The starting design was a 118-residue nanobody, modelled against a helix-turn-helix domain protein from Posidoniimonas corsicana.

Target sequence: MVAPLIALAAAIAPPPIEPPPFNRKSLAERWGVNERTIDAWIASRKIHAVRLGHQVRISYAEVLRAEAEGIATC

Starting binder: QVQLVESGGGLVRPGGSLRLSCAASGSTSGINVMGWYRQAPGKQRELVARITRGGSTEYADSVKGRFTISRDNAKNAVYLQMNSLKPEDTAVYYCNALKKGSDTHLYWGQGTQVTVSS

Modelled complex:
């Protein structure tokens, strides 16, 4: 989803990691779990998500936190 | 409570090989999936390979034919044999484990650096 933007001149540093919005499906794919597992973690507040209408979004910051800390019994 | 410790990373020339190891300790009963992920500078963490307790494997397309995941269930260890390494394989490699029981738990290691360079 993220399109790379490449500036030629003085801003030639690579763009920062521009995380795509994570939804149930994309996070499940990233972590190799089914979507029901993502749903269970959201429902038990082991990962934080926000709702935008009918969509669920998990911020990249939350994904990084979960990867650093793991997801275990609260 | 599960701790994962990776080892085997290092510097290697293109075309070379490395073998990564990851050992799980602590409350390891119930670990049913273990895997390797990697993150290169400026990129998102991505799946490299994973393996179930029963031996079923999955690989990223970019590593098929070059990398082999294997597992020792008695030691709760997972290994990644990386052959024909390319500069684009340069990344921090992370081990993870999925433990299933009444709840599902996900654990990550601290990572081991793999650098493929002339």
């Amino acid at each position: 989803m993220v399109a790379p933007l490449i500036a030629l001149a003085a801003a030639i540093a690579p763009p920062p990691i521009e995380p795509p919005p994570f939804n149930r499906k994309s996070l499940a794919e990233r972590w190799g779990v089914n979507e029901r597992t993502i749903d269970a973690w959201i429902a038990s507040r082991k990962i934080h998500a926000v709702r935008l209408g009918h969509q669920v979004r998990i911020s990249y910051a939350e994904v990084l936190r979960a990867e650093a800390e793991g997801i275990a019994t609260c | 409570q599960v701790q994962l410790v990776e080892s085997g990373g290092g510097l290697v020339r293109p075309g070379g090989s490395l073998r990564l190891s990851c050992a799980a300790s602590g409350s390891t009963s119930g670990i049913n999936v273990m895997g390797w992920y990697r993150q290169a500078p400026g990129k998102q963490r991505e799946l490299v390979a994973r393996i179930t307790r029963g031996g079923s494997t999955e690989y990223a397309d970019s590593v098929k034919g070059r990398f082999t995941i294997s597992r020792d269930n008695a030691k709760n260890a997972v290994y990644l044999q990386m052959n024909s390494l390319k500069p684009e394989d340069t990344a921090v490699y992370y081990c993870n484990a999925l433990k299933k029981g009444s709840d599902t738990h996900l654990y990550w290691g601290q990572g081991t650096q793999v650098t493929v360079s002339s």

Numbering runs sequentially along each chain, without an antibody scheme. All structures and outcomes here were computed, not measured.

The binder sat on the target through CDR3 and the adjoining framework. Its L106 lay against target W31, W41 and I71 and paired backbones with I71, while binder D103, T104, H105 and Y107 together reached target T37, W41, K46, A72 and T73. Framework Y37 and W108 also met target W31, and framework Q44 and R45 engaged target R30 and E67.

Introducing R50H and L106E into the binder decreased its predicted affinity. In CDR2, R50 had hydrogen-bonded to the backbone of target G32, and L106 had occupied a hydrophobic patch. The candidate could not be placed reliably. A carboxylate among tryptophans was probably costly, though the two changes were not separated.

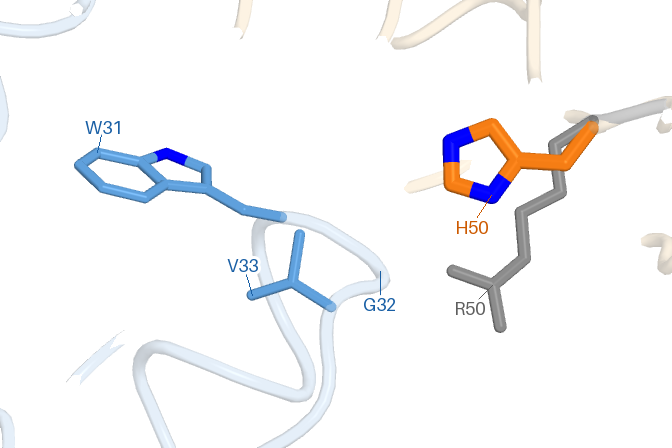
R50H laid onto the earlier pose near target W31, G32 and V33, with the old side chain gray, the new one orange and target residues blue. Only one of the repeated predictions is pictured each time, with dashes for its possible hydrogen bonds; a bond that most other predictions lack is treated as absent in the text.

Once R50Q and L106Y were in place, the binder was predicted to bind more loosely. No dependable pose emerged to show what became of the contacts with target G32 or the hydrophobic patch. Tyrosine may have been too bulky for the leucine's space, or the arginine may have been missed.

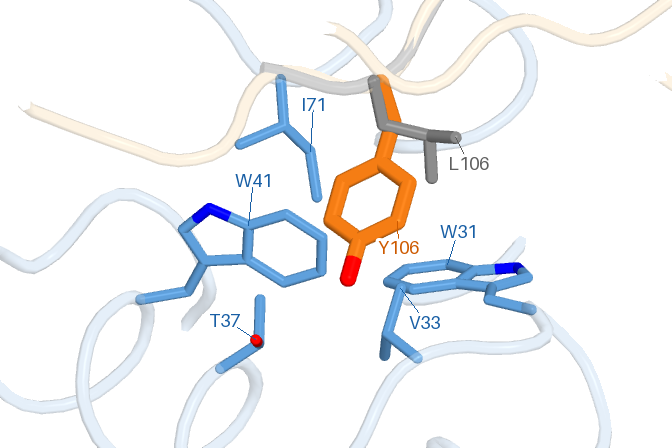
L106Y laid onto the earlier pose among target W31, W41 and I71.

Introducing V33R and D103E was expected to raise binding greatly. Binder V33, in CDR1, had made no lasting contact, whereas arginine reached the backbone of target W31 and G32, whose carbonyls suit its hydrogen-bond donors. Binder R50 meanwhile let go of target G32. The longer E103 kept the salt bridge to target K46 and added a hydrogen bond to target T73. Either change could have driven the gain, and both entered the running best.

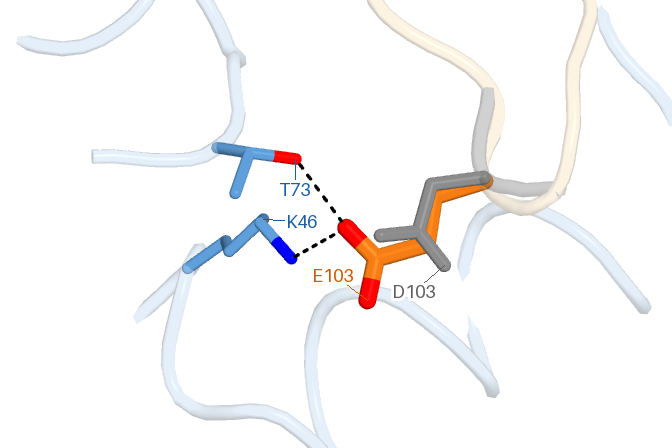
D103E with target K46 and T73.

Candidate R33H with T104F, predicted outcome: likely far looser than the running best. Binder R33 had supplied hydrogen bonds to the target backbone, and T104 had rested on target T37 and W41. With no reliable placement, histidine's shorter reach and phenylalanine's bulk remained only possible causes.

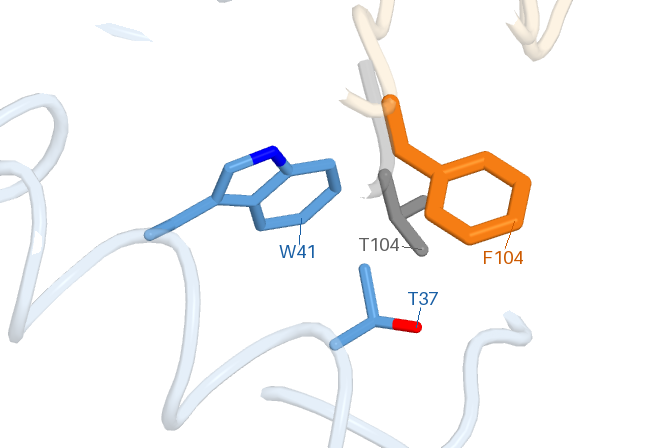
T104F beside target T37 and W41.

Taken alone, H105E was predicted to bind more tightly than the running best, and it was carried forward. Glutamate stayed against target A72 and T73 and kept one hydrogen bond to T73, but gave up histidine's bond to that backbone and its contact with target I71. Binder E103 settled against target T73, while binder Q1 and L106 each lost a contact. These shifts did not readily explain the gain.

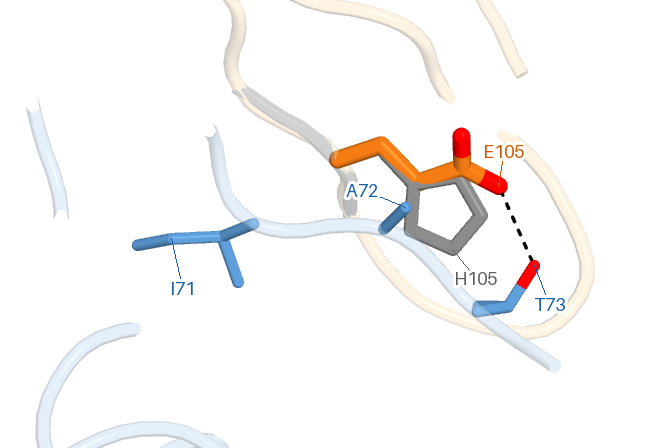
H105E alongside target I71, A72 and T73.

With R33N and S102D in place, the binder was modelled to bind about as before, and neither change was kept. Asparagine only grazed target G32, losing arginine's hydrogen bonds, and binder position 102 had no steady partner either way. New contacts may have compensated: binder Y37 and E105 bonded to the backbone of target R30 and T73 respectively, and binder L98 met target V33.

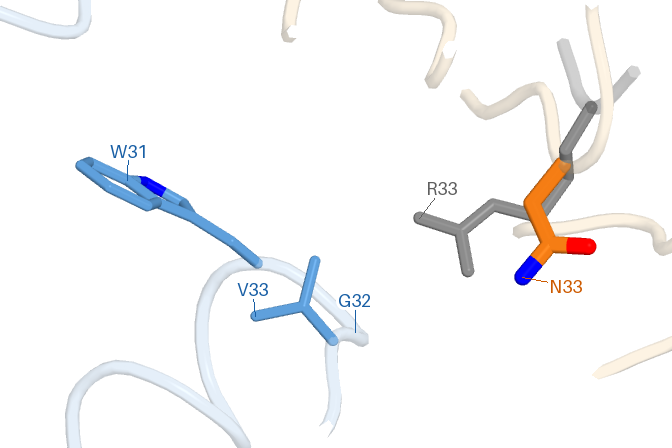
R33N near target W31, G32 and V33.

Introducing Y107D was expected to lower binding sharply. The tyrosine had rested on target A72, and without it the binder found no convincing pose. This single change suggested that the small nonpolar target residue wanted broad cover, which a short, charged side chain could not give.

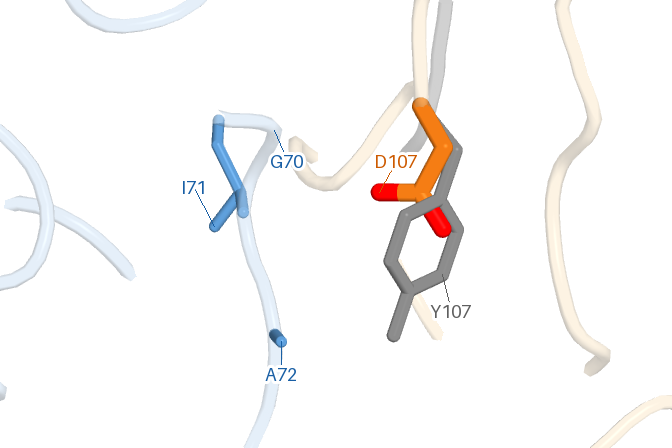
Y107D laid onto the earlier pose by target G70, I71 and A72.

Candidate T104D with L106I, predicted outcome: likely tighter than the running best. Aspartate gained a hydrogen bond to target T37 and retained the backbone bond to target W41, though it no longer leaned on that ring. Isoleucine kept target W31 and W41 and restored side-chain contact with target I71, and binder L98 met target V33. A good acceptor for the threonine hydroxyl and a snugger hydrophobic fit may both have helped. The pair was carried forward.

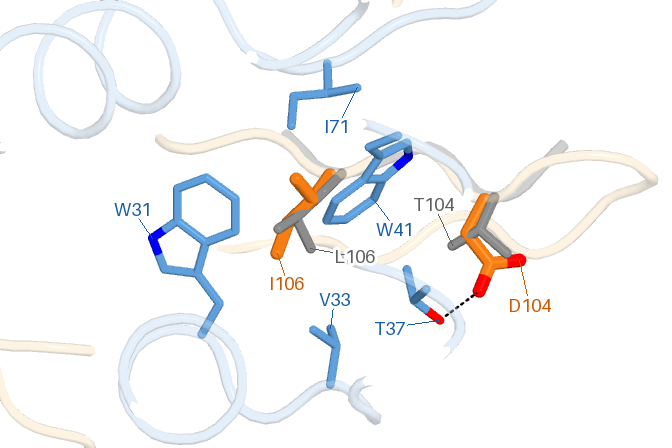
L106I and T104D with target W31, T37, W41 and I71.

Introducing L98I into the binder left its predicted affinity essentially unchanged, so leucine stayed. Isoleucine only brushed target V33, where leucine had packed. Binder D104 also lost target T37, and E105 lost a contact it had by then made with target I71, suggesting that these contacts were not decisive.

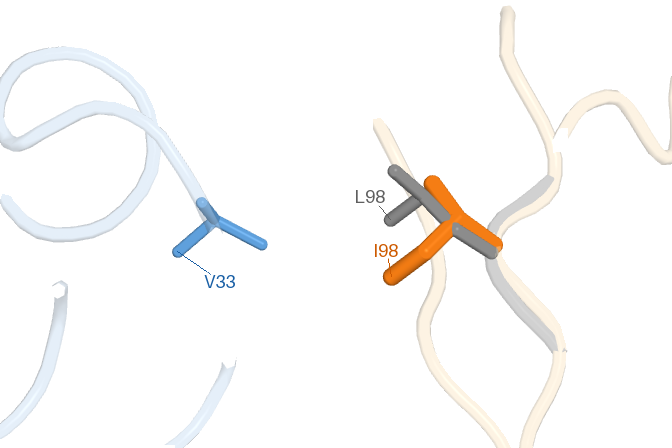
L98I next to target V33.

Once E105S and I106L were made, the binder was predicted to bind more loosely. Serine hydrogen-bonded to target T73 but lacked glutamate's packing along target I71 to T73, and the leucine side chain missed I71. Binder E103 also lost its salt bridge to target K46, and D104 its hold on target T37. The cost seemed spread across CDR3.

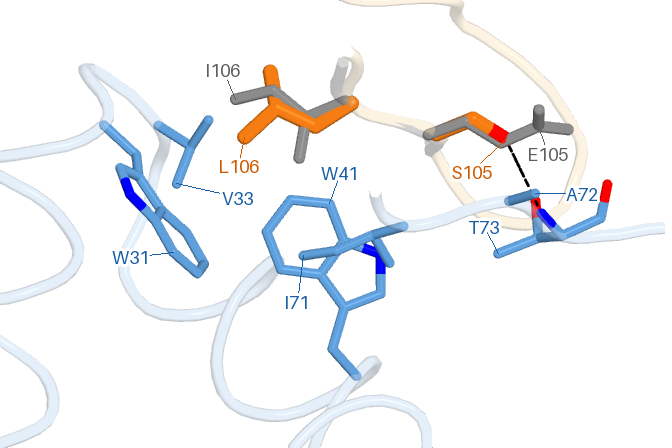
I106L and E105S with target W31, W41, I71, A72 and T73.

Introducing R50N and Y107V was expected to lower binding greatly. Binder R50 had only skimmed target G32, so asparagine had little contact to lose. Valine left target A72 and scarcely reached target G70, and binder Q44 came away from target P19. Given Y107D, the missing ring was the likelier cause, though this pair could not prove it.

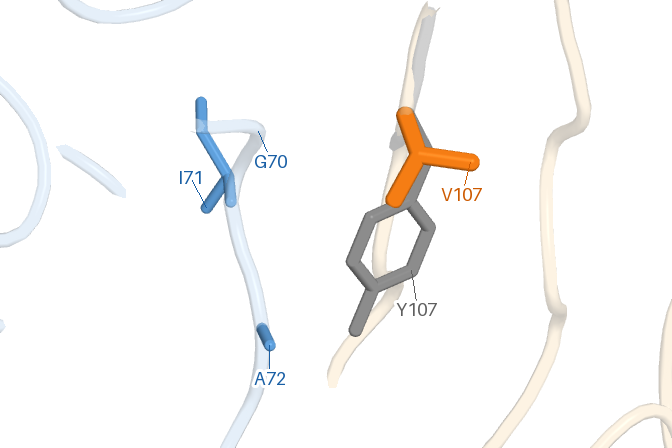
Y107V by target G70, I71 and A72.

Candidate R33P, predicted outcome: likely far looser than the running best. Proline cannot donate hydrogen bonds, and those to the backbone of target W31 and G32 disappeared, as did binder Q1's contact with target A72. Because the R33N candidate had lost the same bonds without penalty, proline may also have strained the binder's own backbone.

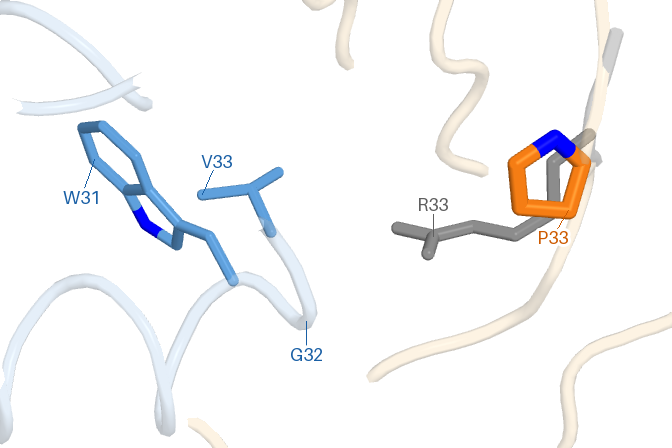
R33P near target W31, G32 and V33.

Taken as a pair, D104I and E105D were predicted to bind less tightly than the running best. Isoleucine lay against target T37 and W41 but could not hydrogen-bond to T37. The shorter D105 bonded to target T73 yet no longer reached target I71, and binder Q1, L98 and E103 each lost packing. Keeping the charge at 105 was not enough to sustain this pair.

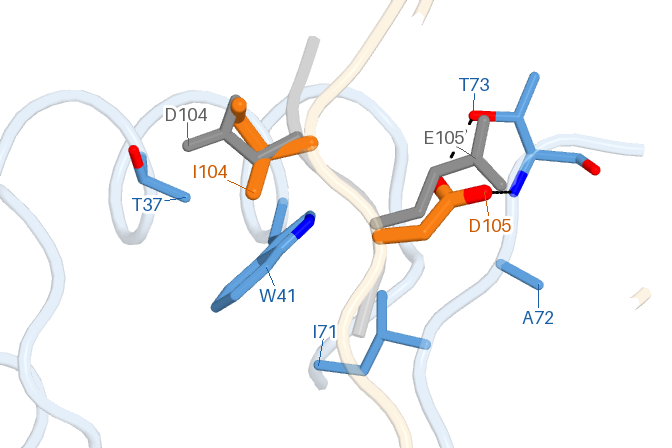
E105D and D104I with target T37, W41, I71 and T73.

With E105D and I106D in place, the binder was modelled to bind far more loosely and had no trustworthy pose. Binder E105 had lain along target I71 to T73, and I106 against target W31, W41 and I71. As with L106E, burying a charge in that patch was the likely problem.

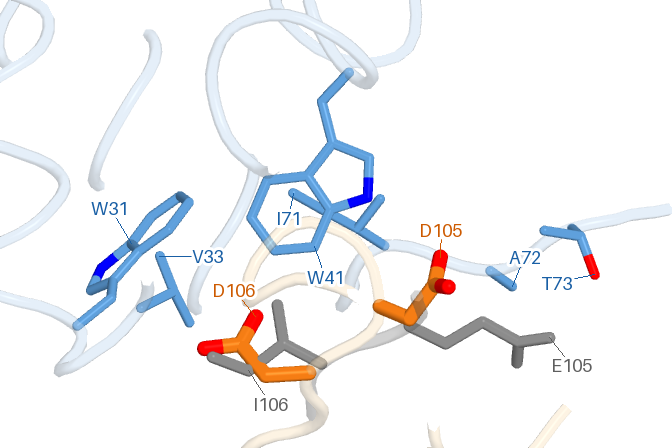
I106D and E105D laid onto the earlier pose near target W31, W41, I71 and T73.

Introducing E105R and I106A was expected to lower binding steeply. The new contacts could not be established. Alanine presumably left a gap beside the target tryptophans, while arginine reversed the charge beside target T73, and either could have hurt.

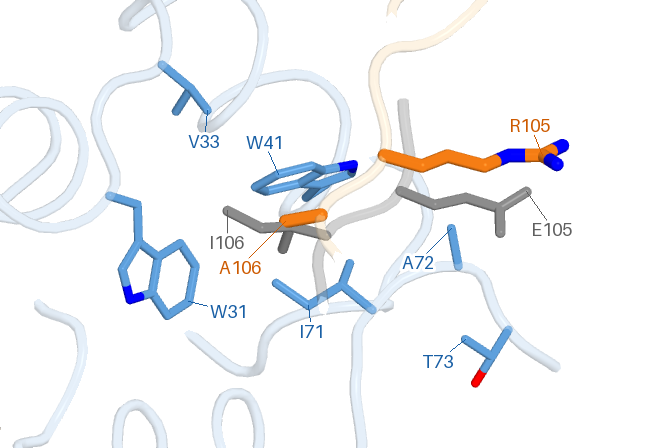
E105R and I106A with target W31, W41, I71 and T73.

Candidate I106Y with Y107N, predicted outcome: likely far looser than the running best. No credible arrangement was found. Tyrosine may have crowded the patch that isoleucine had filled, while asparagine removed the ring covering target A72.

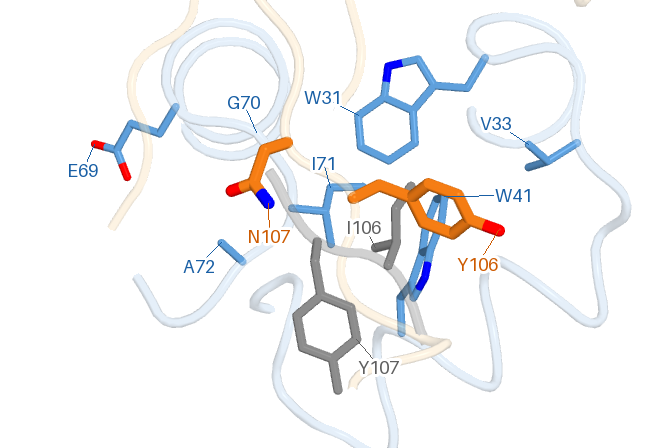
I106Y and Y107N with target W31, W41, I71 and A72.

Introducing E105R and Y107E into the binder greatly decreased its predicted affinity. The old residues had together covered target I71 to T73, and the candidate could not be positioned with confidence. The result resembled Y107D, although the arginine's share was unknown.

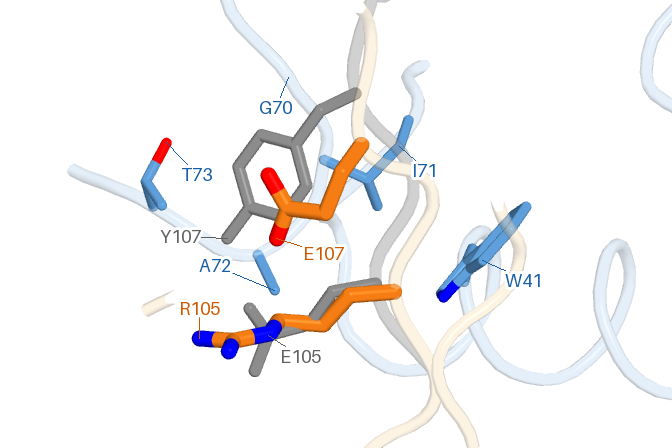
E105R and Y107E with target W41, I71, A72 and T73.

The best design overall carried V33R, D103E, T104D, H105E and L106I. It had a confidently modelled interface and was predicted to bind far better than the start.

Final binder: QVQLVESGGGLVRPGGSLRLSCAASGSTSGINRMGWYRQAPGKQRELVARITRGGSTEYADSVKGRFTISRDNAKNAVYLQMNSLKPEDTAVYYCNALKKGSEDEIYWGQGTQVTVSS

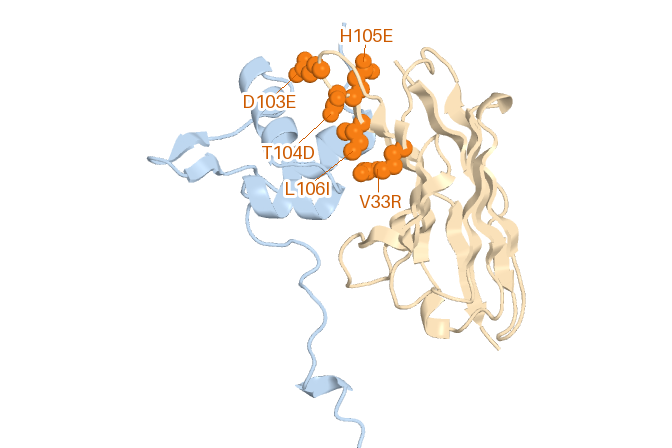
The whole final complex, with the target pale blue, the binder pale orange and side chains that differ from the start as orange spheres.

For this target, the predictions favored a branched aliphatic residue at binder 106, isoleucine in the best design, against target W31, W41 and I71, with tyrosine at 107 over target A72. They favored acidic residues just before that pair: E103 for target K46 and S44, D104 for target T37, and E105 along target I71 to T73. Only E105 among these three was tested by itself. Binder R33 suited the backbone of target W31 and G32, though asparagine was tolerated alongside S102D. Framework Y37, Q44, R45 and W108 completed the interface but were never varied.

The predictions disfavored proline at binder 33 and every tested replacement of Y107. They also went against every candidate with a charged, very small or aromatic residue at 106, although each of those carried a second change.